The target was a protein-tyrosine-phosphatase from Eubacteriales.

Target sequence: MIDIHSHIIPGIDDGARSMEMTIEMLKTAEQSGIKQVFATPHYLLEYGEAKIDEVKGHVAEINKILQEENIDIRVYSGQEVYFTENIVTDYIDGNIGTLNDSRYMLIEFDMRKFESSIFDHLYELQVKGITPIIAHVERYKYIMQTPELINRFIGEGYLFQLNSGSIEGKFGVEVQKTAKMLLKNGVYNFIGSDAHNISASRGMDLKGALSLIDIDNLKKFEESSQLLIDNKNIDFTGNLIKKKNFLFSIFKR

Starting binder sequence: DEDDERDRDEFWRLLRERMDRVEAAVGGRPGGDALYDAAYDEIRAELMEEFAERHAERMAREAAQ

All structures and binding outcomes described here were predicted by computer, and none was measured in an experiment.

The first round combined Ala34Glu and Arg44Glu in the binder's second helix. Ala34 had only grazed target Lys170, Phe171 and Gly172, whereas Arg44 had rested on target Leu44 and formed a salt bridge with Glu108. The variant greatly underperformed the starting design in silico and could not be placed reliably on the target. A carboxylate facing Glu108 probably turned attraction into repulsion, although the two edits' effects could not be separated.

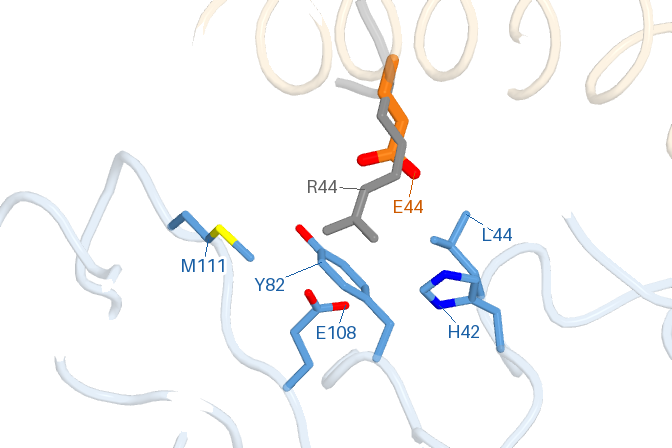
Arg44Glu overlaid on the earlier pose near target Leu44 and Glu108, with the old side chain gray, the new one orange and target residues blue. Dashes in these pictures mark polar contacts in a single prediction; the text counts only contacts that most of the models share.

Round two made the edit Trp12Ser in the binder's first helix, where the indole had lain against target Asp13, Asp14 and His42. The modelled interface deteriorated sharply, leaving no dependable binding mode. Serine was presumably too small to cover the loop surface that the ring had occupied.

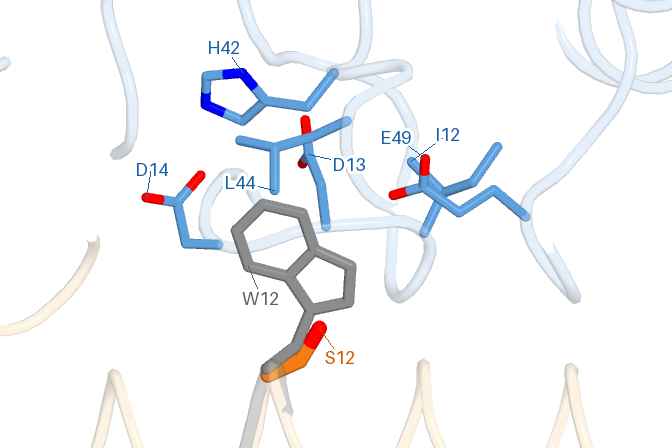
Trp12Ser overlaid on the earlier pose, beside target Asp13, Asp14 and His42.

Arg16Met and His55Met came together in round three. Arg16, in the first helix, had donated a hydrogen bond to the backbone of target Asp13 and touched Asp14 and the like-charged Arg17. His55, in the second, had leaned on target Tyr47. In silico, the pair underperformed the starting design by a wide margin. No trustworthy complex emerged, so the cause could have been the lost hydrogen bond, the lost ring contact or both.

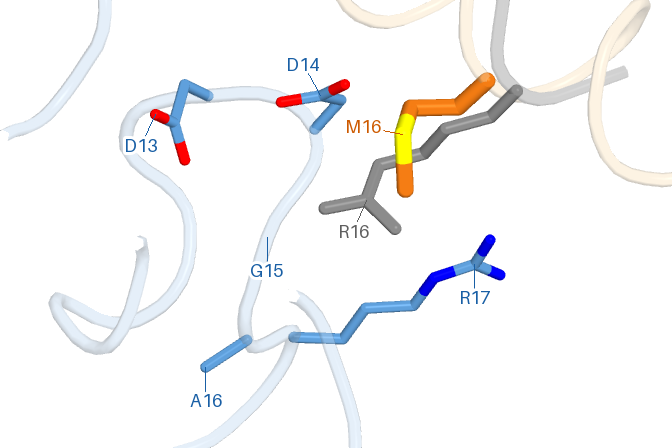
Arg16Met beside target Asp13, Asp14 and Arg17.

Round four introduced Glu5Arg in the first helix and Tyr36Leu in the second. Glu5 had scarcely reached target Gly48, while Tyr36 had lain against target Arg202. The modelled interface improved, and this variant became the best design so far. Arg5 formed a hydrogen bond to the backbone of target Gly48 and a salt bridge with Glu54, and binder Arg8 gained contact with target Leu45. Leu36 had no persistent partner. These contacts suggested that the gain came from offering a long cation to an acidic patch, but neither edit was tested alone.

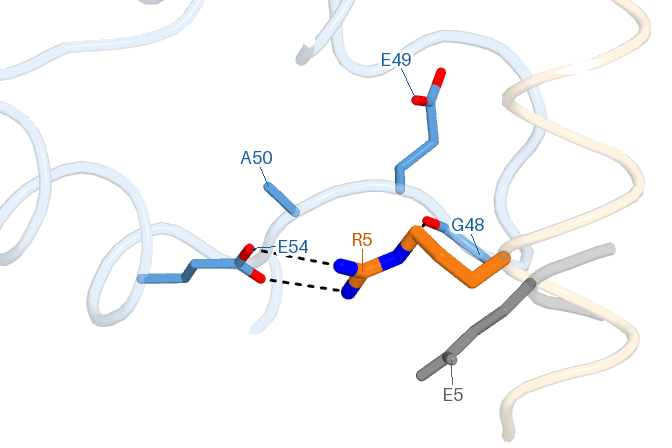
Glu5Arg with target Gly48, Glu49 and Glu54.

In round five, Arg5Tyr replaced the arginine that had reached target Gly48 and Glu54, and Trp12His replaced the indole lying on target Asp13, Asp14, His42 and Leu44. The result fell far short of the best design so far in silico. Tyr5 merely touched Gly48, and His12 kept the Asp13 contact while forming a hydrogen bond to target Glu49. Binder Arg8 and Met48 also lost contact with target Leu45 and Leu44, respectively. The new hydrogen bond apparently could not repay the loss of a salt bridge and broad packing.

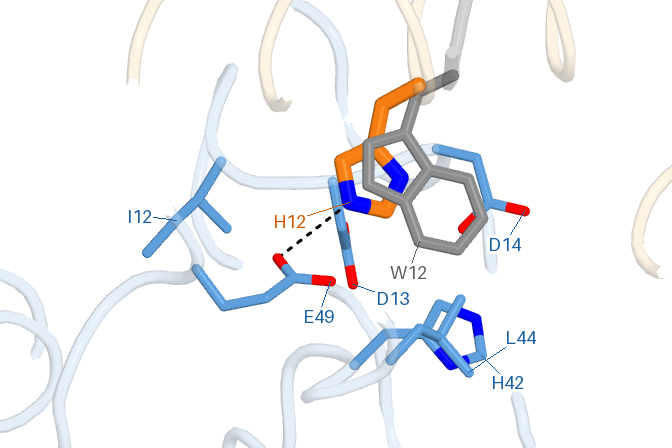
Trp12His among target Asp13, His42, Leu44 and Glu49.

Round six paired Asp4Asn with Arg16Tyr, both in the first helix. Asp4 had rested on target Tyr47. In the best design so far, Arg16 formed hydrogen bonds to the backbone of target Asp14 and Gly15 and lay against Arg17. The modelled interface deteriorated. Asn4 kept the Tyr47 contact, but Tyr16 retained only the Asp14 hydrogen bond and the Arg17 contact, and binder Arg5 lost its bond to target Gly48. Poorer anchoring to the target's backbone was a possible cause.

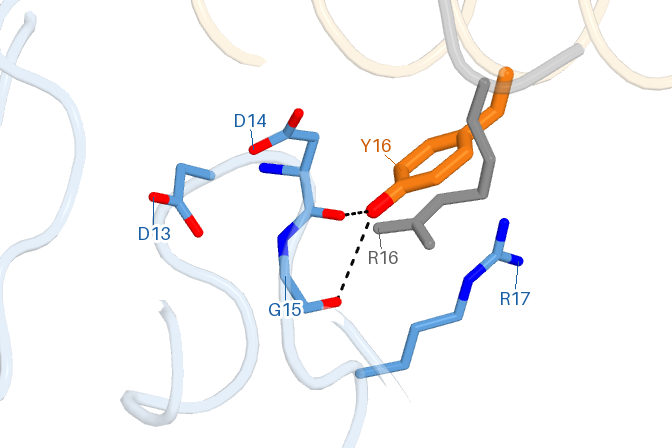
Arg16Tyr near target Asp14, Gly15 and Arg17.

Round seven tested Arg16His alone, again removing the arginine that had bonded to target Asp14 and Gly15. This variant underperformed the best design so far in silico. His16 still touched target Asp14 and Arg17 and bonded to the Asp14 backbone, but no longer to Gly15. A shorter, mostly neutral side chain may have suited this acidic loop less well.

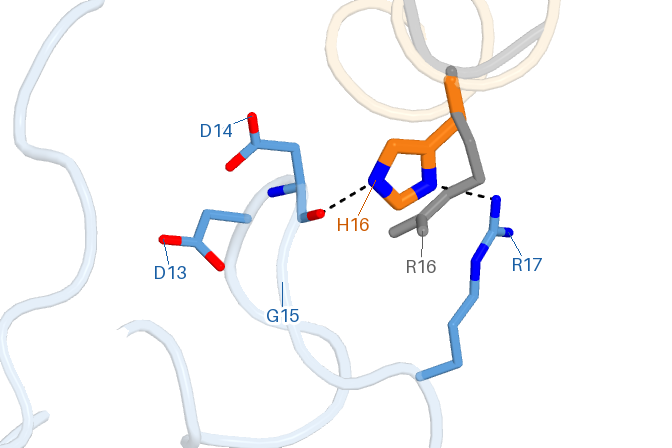
Arg16His alongside target Asp14, Gly15 and Arg17.

Round eight applied Arg16Tyr by itself to the same loop-binding arginine. The modelled interface deteriorated, showing that the tyrosine was unfavorable even without Asp4Asn. Yet Tyr16 formed hydrogen bonds to the backbone of target Asp13, Asp14 and Gly15, so the local contacts did not explain the result. The missing positive charge may have mattered, as may a lost contact between binder Asp33 and target Lys170.

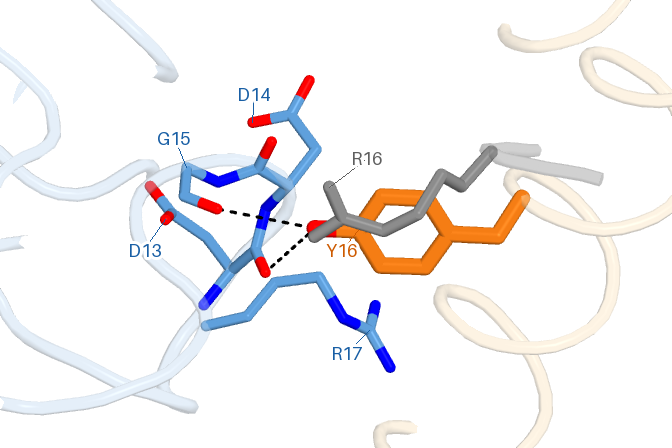
Arg16Tyr with target Asp13, Asp14, Gly15 and Arg17.

Arg44His, in round nine, changed the binder residue that had lain on target Leu44 and paired with Glu108. The variant underperformed heavily in silico, and its position on the target was uncertain. Histidine, like glutamate earlier, lacked arginine's reach and dependable positive charge, which pointed to the Glu108 salt bridge as an important anchor.

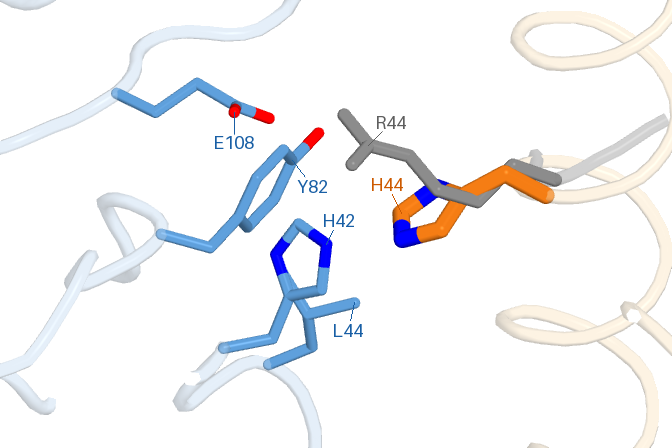
Arg44His near target Leu44, Tyr82 and Glu108.

Round ten joined Trp12Tyr to Arg16Ile. Trp12 had covered target Asp13, Asp14, His42 and Leu44, and Arg16 had bonded to the backbone near target Arg17. Together the edits outperformed the best design so far in silico, and both were carried forward. Tyr12 kept the contacts with Asp13, Asp14 and His42 and added packing and a hydrogen bond with target Glu49. Ile16 lay against Asp14 and Arg17, and binder Leu15 also reached Asp14. Tyrosine plausibly combined a sufficiently large ring with a useful hydroxyl, while isoleucine removed a cation from beside Arg17. Charge relief had not sufficed for other replacements at position 16, however, and neither edit could be credited separately.

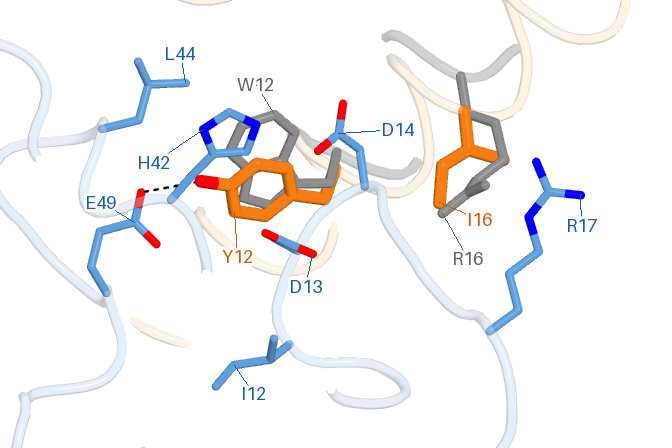
Trp12Tyr and Arg16Ile with target Asp13, Asp14, Arg17, His42 and Glu49.

Round eleven exchanged an aromatic residue in each helix through Phe11Ile and Tyr40Ala. Phe11 had sat against target Leu44 and Leu45, and Tyr40 had formed hydrogen bonds with target Asp14 and His42. A severe deterioration of the modelled interface followed, with no credible placement of the binder. Alanine could not supply those side-chain bonds, and isoleucine may have fitted the leucines poorly.

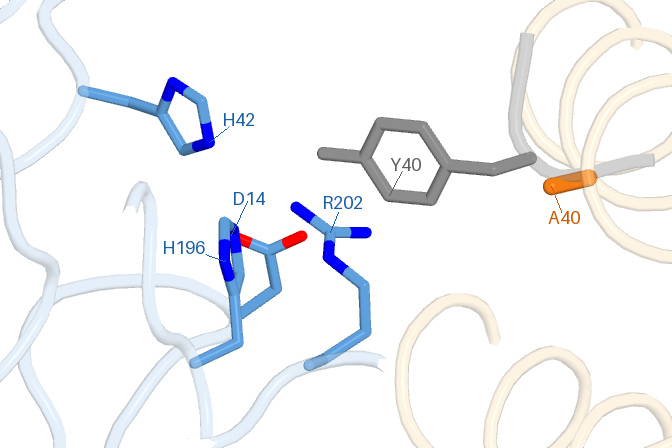
Tyr40Ala overlaid on the earlier pose, near target Asp14, His42, His196 and Arg202.

Round twelve placed Glu42Val and His55Val in the second helix. Glu42 had made only slight contact with target Arg112 in the best design so far, while His55 had rested on target Tyr47. The variant underperformed greatly in silico. Neither valine held a lasting contact, and the binder shifted, its Arg5, Arg8 and Phe51 losing hydrogen bonds to target Gly48, Ile12 and Tyr47, respectively. Valine's short reach and low helix propensity may both have contributed.

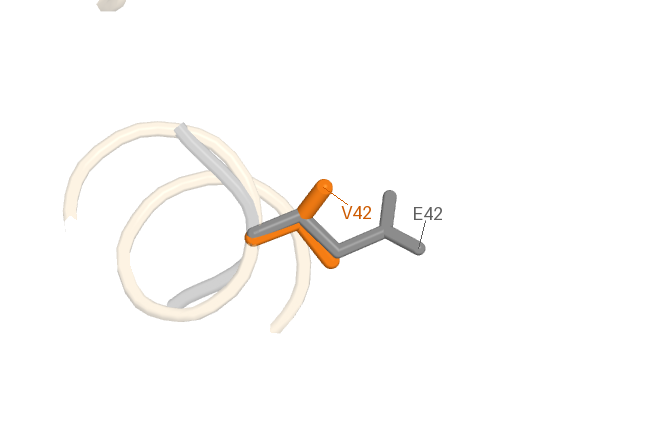
Glu42Val with the old binder overlaid on the new pose and no target residue near enough to draw.

Round thirteen isolated Phe11Ile, at the binder's contact with target Leu44 and Leu45. The modelled interface deteriorated drastically, and no reliable arrangement was found even with binder Tyr40 present. Hydrophobicity alone seemed insufficient, probably because the leucines required the reach and flat face of a ring.

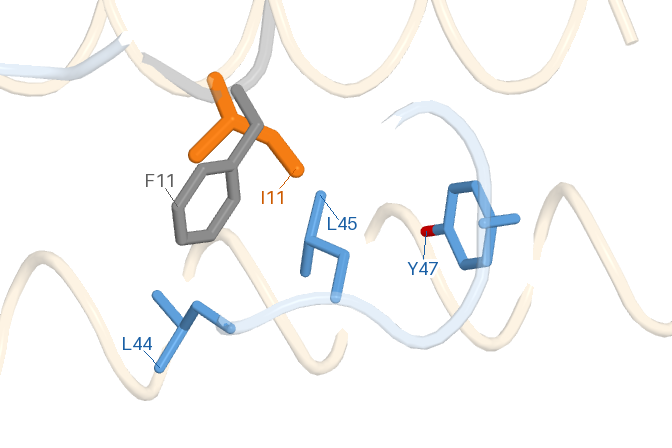
Phe11Ile overlaid on the earlier pose, beside target Leu44, Leu45 and Tyr47.

In round fourteen, Asp37Trp replaced a second-helix residue that had formed a salt bridge with target Arg139 and touched Phe171. The variant outperformed the best design so far in silico and took its place. Trp37 lay against target Phe171 and Arg202 and formed a hydrogen bond to the backbone of Ser201. Binder Glu23 and Asp33 gained hydrogen bonds to target Ser199 and Ser201, respectively. The indole, suited to both aromatic and cationic neighbors, apparently more than compensated for the aspartate's ion pair.

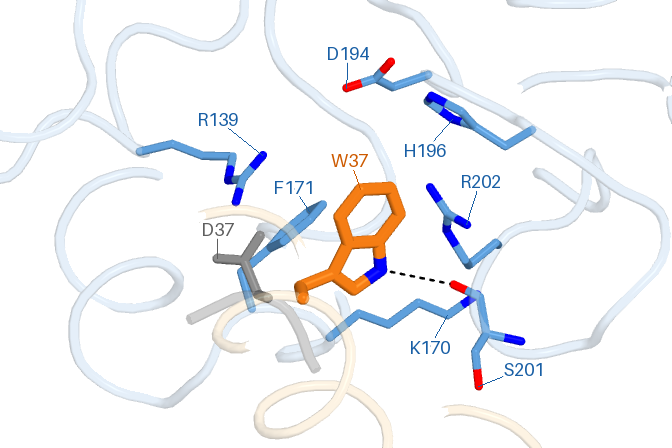
Asp37Trp among target Arg139, Phe171, Ser201 and Arg202.

Round fifteen combined Phe11Met with Ala34Ile. Phe11 had covered target Leu44 and Leu45, and Ala34 had shared a backbone hydrogen bond with target Lys170. The modelled interface deteriorated steeply, with no convincing bound structure. Flexible methionine may have been a poor substitute for the ring, or isoleucine may have crowded a close approach between backbones.

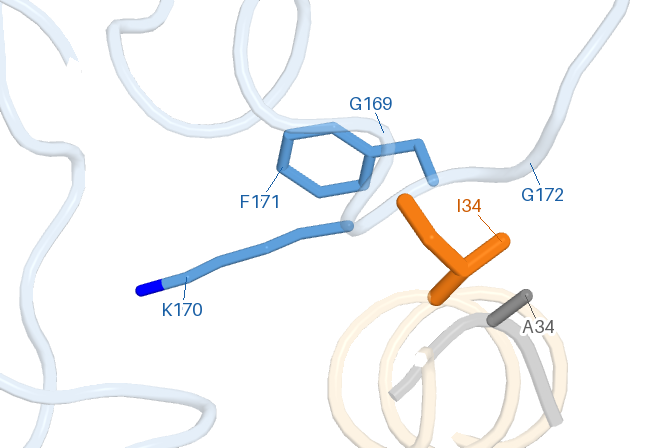
Ala34Ile overlaid on the earlier pose, near target Lys170, Phe171 and Gly172.

The best design overall was that of round fourteen, carrying Glu5Arg, Trp12Tyr, Arg16Ile, Tyr36Leu and Asp37Trp. It far outperformed the starting design in silico, and its interface was predicted with confidence.

Final binder sequence: DEDDRRDRDEFYRLLIERMDRVEAAVGGRPGGDALLWAAYDEIRAELMEEFAERHAERMAREAAQ

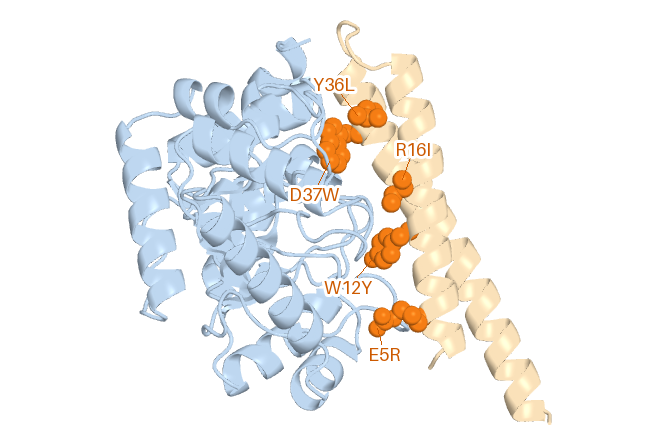
The whole final complex, with the target pale blue, the binder pale orange and the side chains that differ from the start as orange spheres.

The predictions favored a binder that met this target's loops with large aromatic side chains and well-placed charges. The clearest evidence supported binder Phe11 against target Leu44 and Leu45, a large ring at binder position 12 over target Asp13, Asp14 and His42, binder Trp37 against target Phe171 and Arg202, and binder Arg44 paired with target Glu108. Paired edits gave less direct support to the binder's Arg5 near target Glu54, its Tyr40 bonding to target Asp14 and His42, its His55 on target Tyr47, and a small residue at its position 34. At binder position 16, arginine was favored over histidine or tyrosine, while isoleucine did well in the company of Tyr12. The predictions disfavored shrinking the aromatic anchors, replacing Phe11 with an aliphatic residue, or removing the long cation that faced target Glu108.